# Substitutions in a minibinder against an archaeal KaiC domain-containing protein

The binder covers a mixed surface on its target, an archaeal KaiC domain-containing protein: exposed strand backbone, a long stretch of loops and short strands, and a helix bearing both nonpolar and charged side chains. The 64-residue binder lays its second helix across this surface, with its first and third helices contacting the margins.

Target sequence: MGDSSGNPNASSRTPTGIPGLDKLLTGGLPKNRTILLSGGPGTGKTILSSQYLVNGILDYEETGVYVSLDENKQHVFEEMLDFGWDFQDLENNKKLIFLEASPIRYLPAEIKVGKLTVGRKEFSMATLIEMIKTSVREIGAKRIVVDPVTTLVFQYEGVAAQRNALVELMEALADTGATCLITTELRRPGFERSLDYEEYLAHGVILLQQLQVGKSLLRVIQVEKMRKTPLDNQPRPYRITDTGIEVFPRESVL

Starting binder: SDLDDFDLTPEQEAVLEAFEEALEGIEFSEEEQEKVEQAIYFLAQNAAHFSDEDIVEIAKKVLQ

Co-folded model of the target and the binder:
Amino acid sequence: MGDSSGNPNASSRTPTGIPGLDKLLTGGLPKNRTILLSGGPGTGKTILSSQYLVNGILDYEETGVYVSLDENKQHVFEEMLDFGWDFQDLENNKKLIFLEASPIRYLPAEIKVGKLTVGRKEFSMATLIEMIKTSVREIGAKRIVVDPVTTLVFQYEGVAAQRNALVELMEALADTGATCLITTELRRPGFERSLDYEEYLAHGVILLQQLQVGKSLLRVIQVEKMRKTPLDNQPRPYRITDTGIEVFPRESVL
Amino acid sequence: SDLDDFDLTPEQEAVLEAFEEALEGIEFSEEEQEKVEQAIYFLAQNAAHFSDEDIVEIAKKVLQ
Repeated sequence: MGDSSGNPNASSRTPTGIPGLDKLLTGGLPKNRTILLSGGPGTGKTILSSQYLVNGILDYEETGVYVSLDENKQHVFEEMLDFGWDFQDLENNKKLIFLEASPIRYLPAEIKVGKLTVGRKEFSMATLIEMIKTSVREIGAKRIVVDPVTTLVFQYEGVAAQRNALVELMEALADTGATCLITTELRRPGFERSLDYEEYLAHGVILLQQLQVGKSLLRVIQVEKMRKTPLDNQPRPYRITDTGIEVFPRESVL
Repeated sequence: SDLDDFDLTPEQEAVLEAFEEALEGIEFSEEEQEKVEQAIYFLAQNAAHFSDEDIVEIAKKVLQ
């Protein structure tokens, strides 16, 4: 369902294919930009991000790269099968590359390479960036997810170092030309300034929240910022079902 | 360490062999050696996605 209205920004959108969401995004994510998806635990950041990539592959013929910073491949693949998303099959058909950047669990404690003896090592931003760029080139990826950047940022001490690490990653993502989602959990009071920097770097910000209202759990999605986009940033309800996320873009949260 | 003593996959072995070839004859500062070791570790975790040529190129770029 493309937008043929003649709106210049509409032709520059990457549709998410997530029911109801593209109406909040004026047709989709800004093409070739990086969008921040922020929310607390259990709000569905991984589900939304996975659905974005799966829809890209299945509905839009756009391959994807998924970067996992805190969960291993097996665990994520099992969870996504509950939504009918067979990441293993997508990888086998070269429609998806899943990069594990969490602590390594599948290698010996020491590895010998010529003269070197290599023990388990901590995170390497330089290696991650090169793996992403190589993966994008190998399958022609149009979509990237990095989930969650919270884990990556916390590899660095101090707000300045954390912001610099995020800048480095986001510049690398921009260099790929893909349309990217990065996820974060930063809504605590001590992180308000970090979120401000993320807003300067990210082309847009989507917020997922869970609000307890009486005995009911209310899930709310809000597009807080999208550069160069007329924006109705009213919060809207969403649900997580056995087929993924569904947004109700014409409903009010009260 | 016995619980960590898994057999390497053919893809992981290829990563290690490509690194050994790329590193032959190169002397590293302590900082450069750390970067190389980090690259080996993370590339081996993702070995199924990268050819020998990719691995060599990534190793060279990480050292720049």

All structures and outcomes described here are computed predictions, and none has been checked by experiment. Each variant is compared with the working design, the best one up to that point. Substitutions are always in the binder, and every residue mentioned with a number above 64 belongs to the target.

## The loop around target S124 and the binder's periphery

The first variant combines F28I, Q38N and V62L. F28 has no stable target contact, Q38 rests against target K121 and S124, and V62 grazes A126, T127 and E130. The variant is predicted to bind more tightly and becomes the working design. N38 hydrogen-bonds to the backbone of E122 and S124 and to the S124 and T127 side chains, while L62 packs against A126. The shorter amide may fit this polar loop better, although its contribution is not isolated.

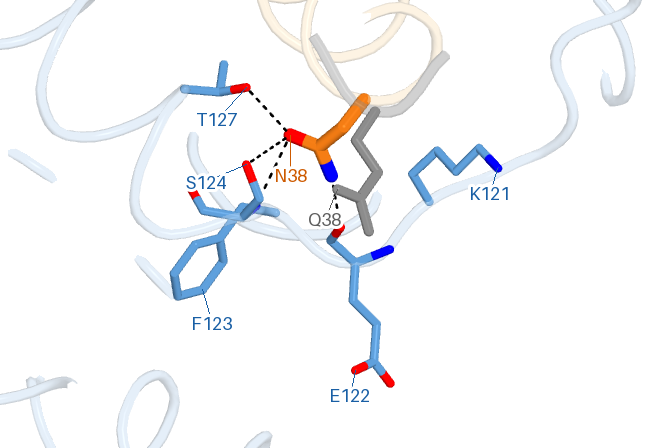
Q38N beside target K121, E122, F123, S124 and T127, with the old side chain gray, the new one orange and target residues blue. Dashes in these pictures mark polar contacts in a single prediction; some don't hold up in repeat predictions, and the text doesn't count them.

In L3M with E34R and V36S, the replaced residues lightly touch target P108 and E110 (L3), form a salt bridge with K121 (E34) and brush L116 (V36). Predicted binding is weaker, and the substitutions are dropped. Neither M3 nor R34 holds a steady contact. Turning an acid next to a lysine into a base is a plausible cost.

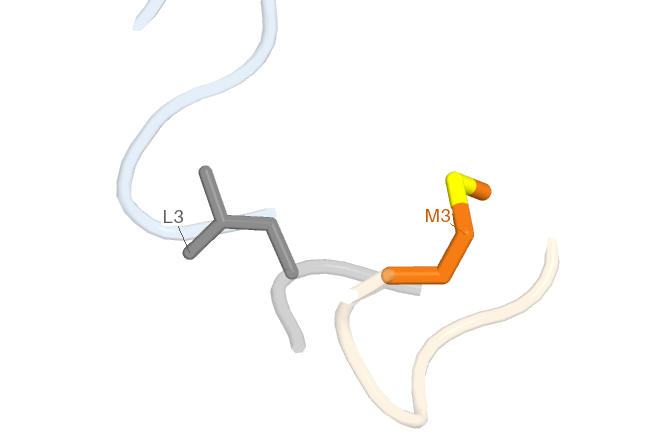
L3M, with the old binder laid onto the new pose and no target residue near enough to draw.

## The central helix against target L107 and M131

L3Y is next paired with Y41W and L43W. Besides the marginal L3, this changes Y41, which lies across target I104, L107 and V118 through K121, and L43, which contacts M131. By the model, the variant is far less likely to bind, and it is discarded. No reliable pose emerges, so crowding by the tryptophans is only a possibility.

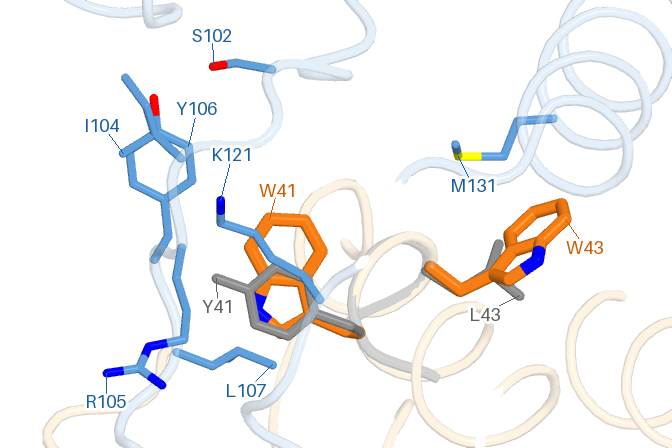
Y41W and L43W among target I104, R105, Y106, L107, K121 and M131.

L23I and L43N alter a slight contact with target L116 and the leucine on M131. Binding again becomes much less likely in the model, and neither is kept. The complex cannot be placed with confidence. A polar amide would be a poor partner for methionine, though L23I may contribute.

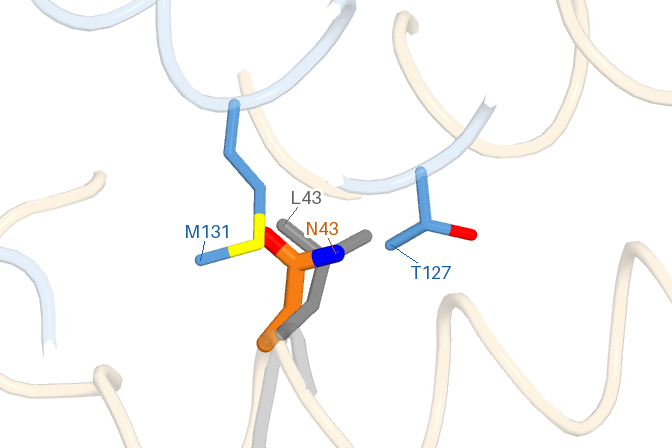
L43N next to target T127 and M131.

L43N recurs with Q12F and K61L. Q12 touches target L107, and K61 forms a salt bridge with E130 while lying near R137. This variant is also far less likely to bind, by the model, and is set aside without a dependable pose. Two setbacks sharing L43N cast suspicion on it, but removing the K61 charge pair could matter too.

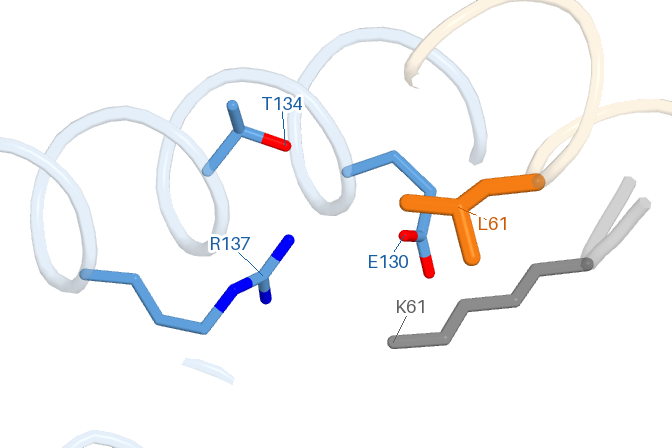
K61L facing target E130, T134 and R137.

Another variant carries E37K, I40L and Y41L. E37 pairs with target K121 and touches V118, I40 contacts V113 and V118, and Y41 spans the surface from I104 to K121. The model predicts much weaker binding, so the working design stands. K37 gains a hydrogen bond to the T117 backbone but has no salt bridge, L40 keeps only V113, and L41 keeps only V118. Losing both the charge pair and the ring's broad coverage probably outweighs the new bond.

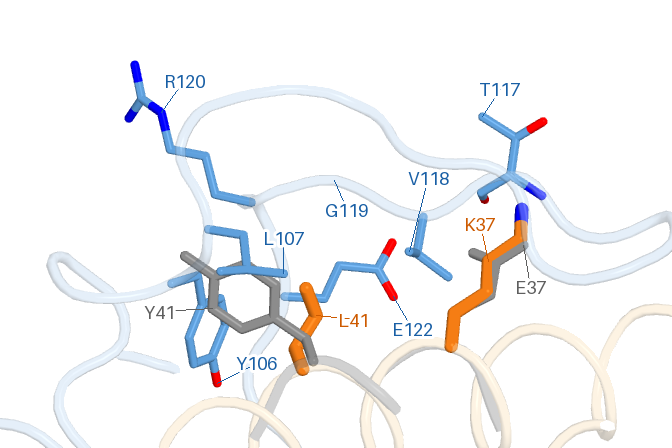
Y41L and E37K near target Y106, L107, T117, V118, G119 and R120.

## The strand edge and the surface beside it

Q45G and F50V shorten two side chains. Q45 hydrogen-bonds to the backbone of target E100 and S102, and F50 covers L99, M131 and T134. The pair is far less likely to bind, by the model, and is not retained. No credible pose is available, but valine would be expected to leave part of the nonpolar patch uncovered.

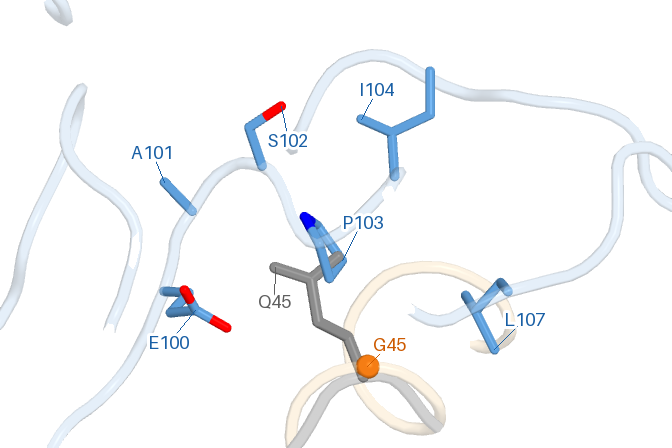
Q45G alongside target E100, A101, S102, P103, I104 and L107.

F42D, L43I and F50Q replace three residues that all touch target M131, with F42 also reaching A101, S102 and K121 through F123. The modelled likelihood of binding falls sharply, and all three are abandoned. The pose is uncertain. Burying an acid and an amide where two aromatic rings sat is probably costly.

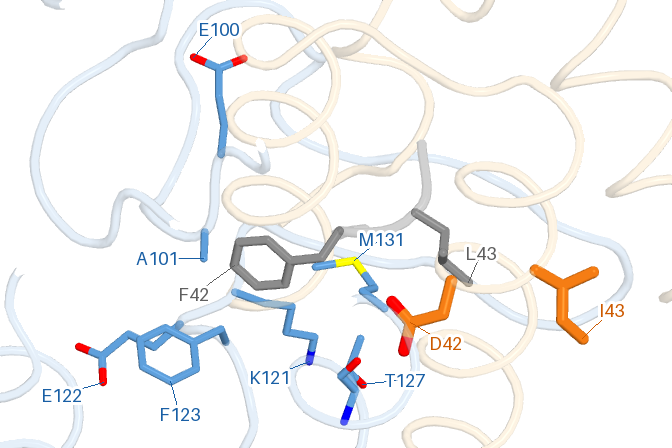
F42D and L43I, laid onto the earlier design's pose, near target A101, F123, T127 and M131.

L16F, Y41Q and L43Q change the leucine against target I111 and V113, the tyrosine over L107 and the leucine on M131. The model makes this variant much less likely to bind, and it goes no further. With no trustworthy pose, the loss of nonpolar surface at 41 and 43 is a reasonable but unconfirmed explanation.

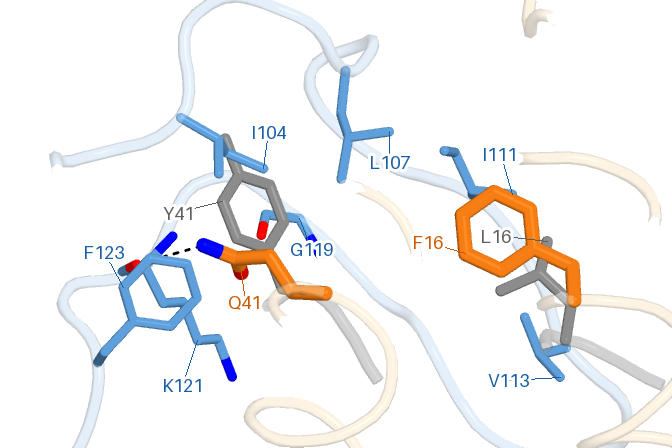
Y41Q and L16F near target I104, L107, I111, V113 and K121.

L3F, F42R and Q45P modify the peripheral leucine, the ring between target A101 and F123, and the glutamine bonded to E100 and S102. Predicted binding is essentially unchanged, and the working design is kept. R42 hydrogen-bonds to the backbone of S102 and K121, P45 only skims E100, and F3 makes no lasting contact. The arginine may offset what is lost, but the contacts do not explain why a helix-disrupting proline is tolerated.

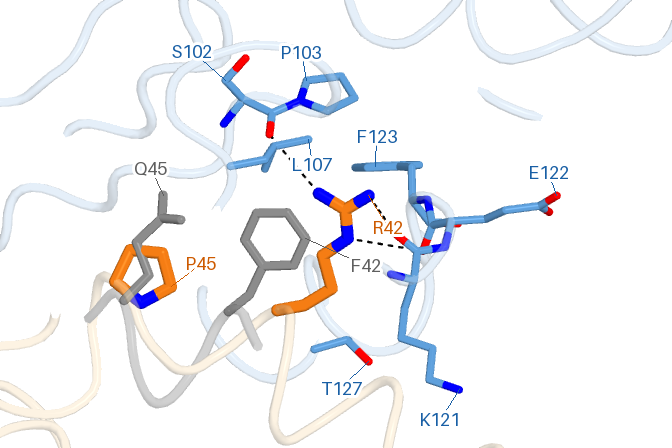
F42R and Q45P near target S102, P103, K121, F123 and T127.

F19N, Y41W and F50Y alter a faint contact with target V113 and the aromatic residues over L107 and L99. The variant is far less likely to bind, by the model, and is rejected. It yields no reliable pose. Keeping rings at 41 and 50 is not enough here, although a polar residue at 19 might also disturb the binder's own packing.

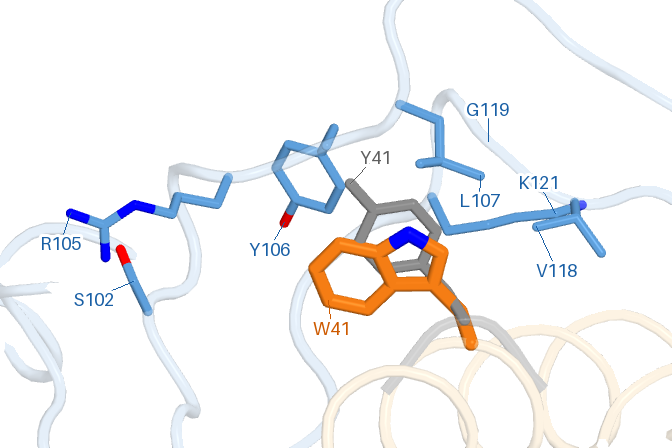
Y41W beside target S102, R105, Y106, L107, V118 and K121.

F6M, E34W and Q45E replace a contact with target L107 and P108, a salt bridge to K121 and the backbone-bonding glutamine. The combination is predicted to bind more weakly and is not adopted. E45 forms a salt bridge with R105 and W34 rests on S124, but M6 barely reaches P108. Binder L16 and I40 also lose contact with I111 and V113, respectively, so the new charge pair may not repay the lost packing.

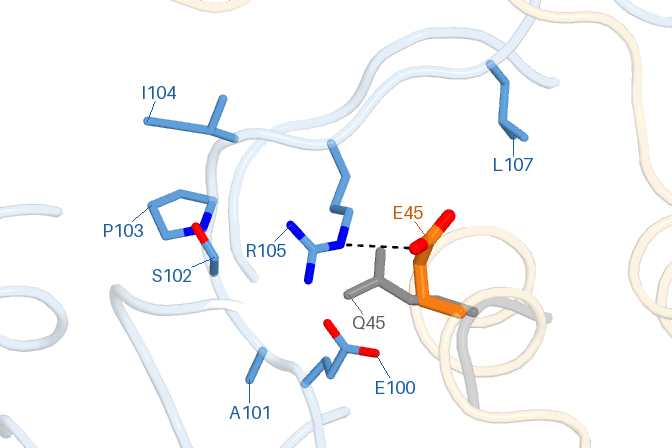
Q45E near target E100, S102, I104, R105 and L107.

F42L and Q45I again address the ring beside target F123 and the glutamine at the E100 backbone. This variant is predicted to bind far more tightly and becomes the working design. L42 packs against A101, F123, T127 and M131, and I45 rests on E100 without the former hydrogen bonds. Compact aliphatic side chains may seat the helix better, though the gain cannot be divided between them.

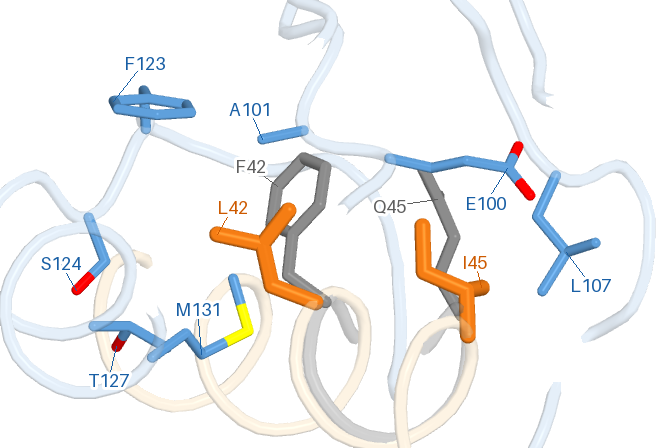
F42L and Q45I against target E100, A101, F123, T127 and M131.

## The two ends of the central helix

E34K, K35S and E37K come next. E34 now touches target K121 and lies near the like-charged E122, K35 contacts E122, and E37 lies along L116, T117 and K121, bonding to the T117 backbone. Much weaker binding is predicted, and none is carried forward. K34 touches E122 and S35 bonds to S124, but K37 lacks the backbone bond, and binder L42 and L43 lose F123 and T127, respectively. Replacing two acids with lysines near K121 probably creates repulsion.

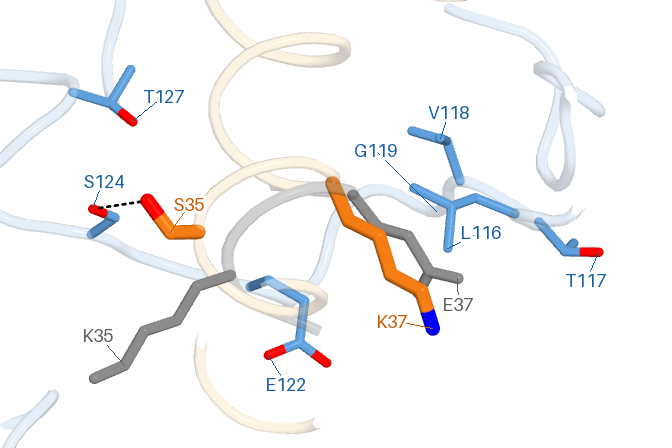
E37K and K35S near target L116, T117, V118, E122 and S124.

V36L, A48Q and H49N affect both ends of the helix. V36 grazes target L116, A48 has no steady contact, and H49 hydrogen-bonds to E91 and the F98 backbone while packing on E91 and I97. The model predicts tighter binding, making this the working design. N49 keeps the I97 and F98 contacts but loses E91, Q48 lightly touches K73 and E91, and L36 has no stable partner. Elsewhere, binder N38 regains its bond to the E122 backbone and L8 meets V118. The local contacts do not clearly account for the gain.

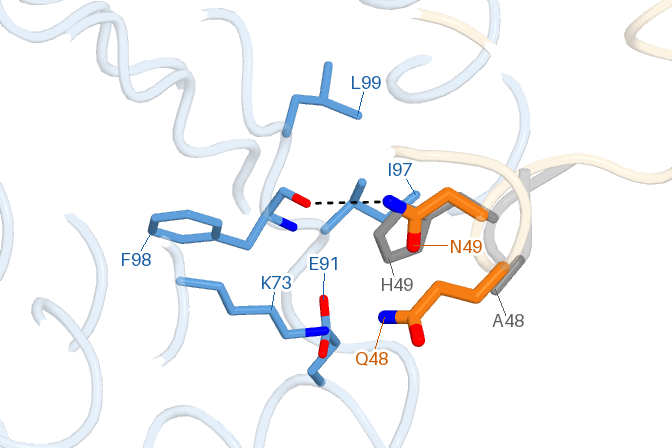
H49N and A48Q near target K73, E91, I97, F98 and L99.

F6Y, E37Q and L43F change a slight contact with target I111, the glutamate bonded to K121 and the T117 backbone, and the leucine on T127 and M131. Predicted binding is much weaker, and the variant is dropped. Q37 loses both polar interactions. F43 keeps the leucine's partners, but binder L42 leaves M131, suggesting that the larger ring displaces its neighbor.

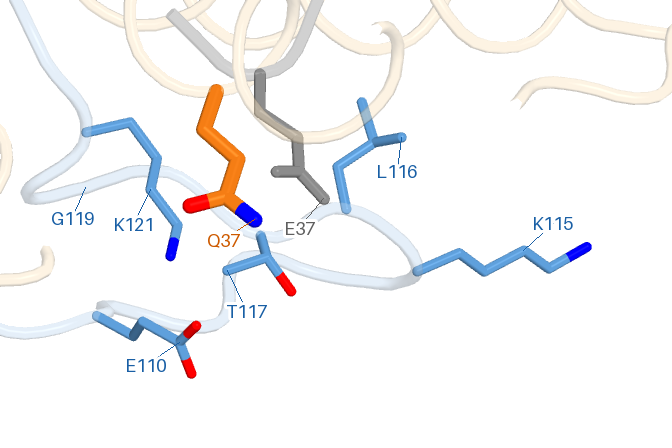
E37Q near target K115, L116, T117, G119 and K121.

E37Q, at the glutamate paired with target K121, also appears with L3F, where the leucine has no steady contact. This pair is predicted to bind more weakly and is not kept. Q37 touches T117 and bonds to the G119 backbone but cannot form the salt bridge. Because F3 also stays off the target, the lost charge is the likelier cause.

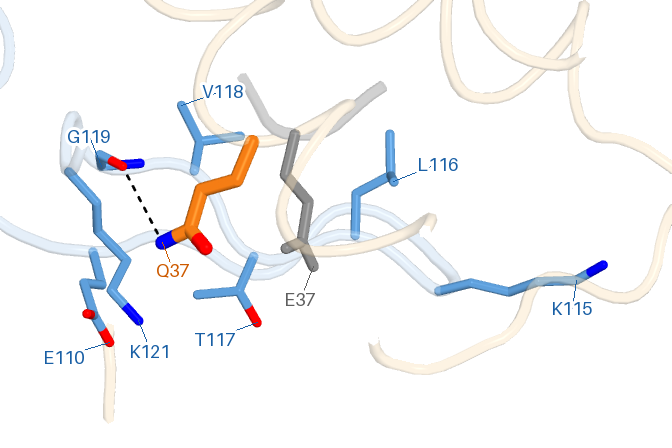
E37Q with target L116, T117, V118, G119 and K121.

## What the target surface favors

The best design carries F28I, V36L, Q38N, F42L, Q45I, A48Q, H49N and V62L. It has a confidently modelled interface and is predicted to bind far more tightly than the starting binder.

Final binder: SDLDDFDLTPEQEAVLEAFEEALEGIEISEEEQEKLENAIYLLAINAQNFSDEDIVEIAKKLLQ

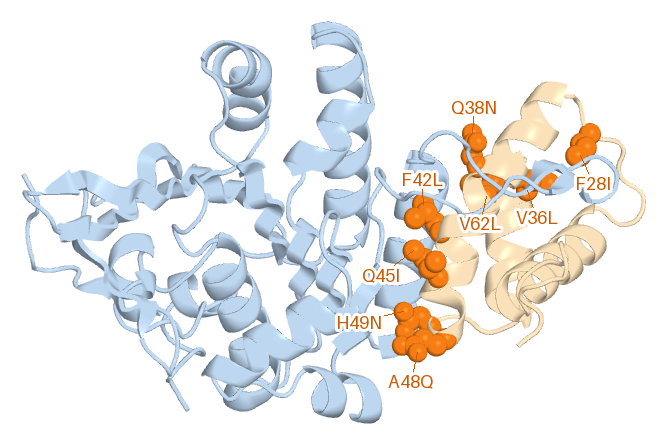
The final complex, with the target pale blue, the binder pale orange and side chains that differ from the start as orange spheres.

The predictions favor a nonpolar center of well-matched size: binder L42 and L43 on target T127 and M131, F50 over L99, M131 and T134, and I45 against E100. Y41 suits the neighboring surface, where it finally packs on R105 and L107 and hydrogen-bonds to R105. Around this center, short amides suit exposed target backbone, with N38 at E122, the untested N46 at E100 and N49 at F98. An acid at binder position 37 complements target K121.

The predictions argue against basic residues at 34 and 37, against neutralizing E37, and against replacing Y41, L43 or F50, where every alternative tried belongs to a much poorer variant. Positions 42 and 45 appear more accommodating, with the aliphatic pair doing best. Because every variant combines substitutions, these preferences for individual positions remain inferences.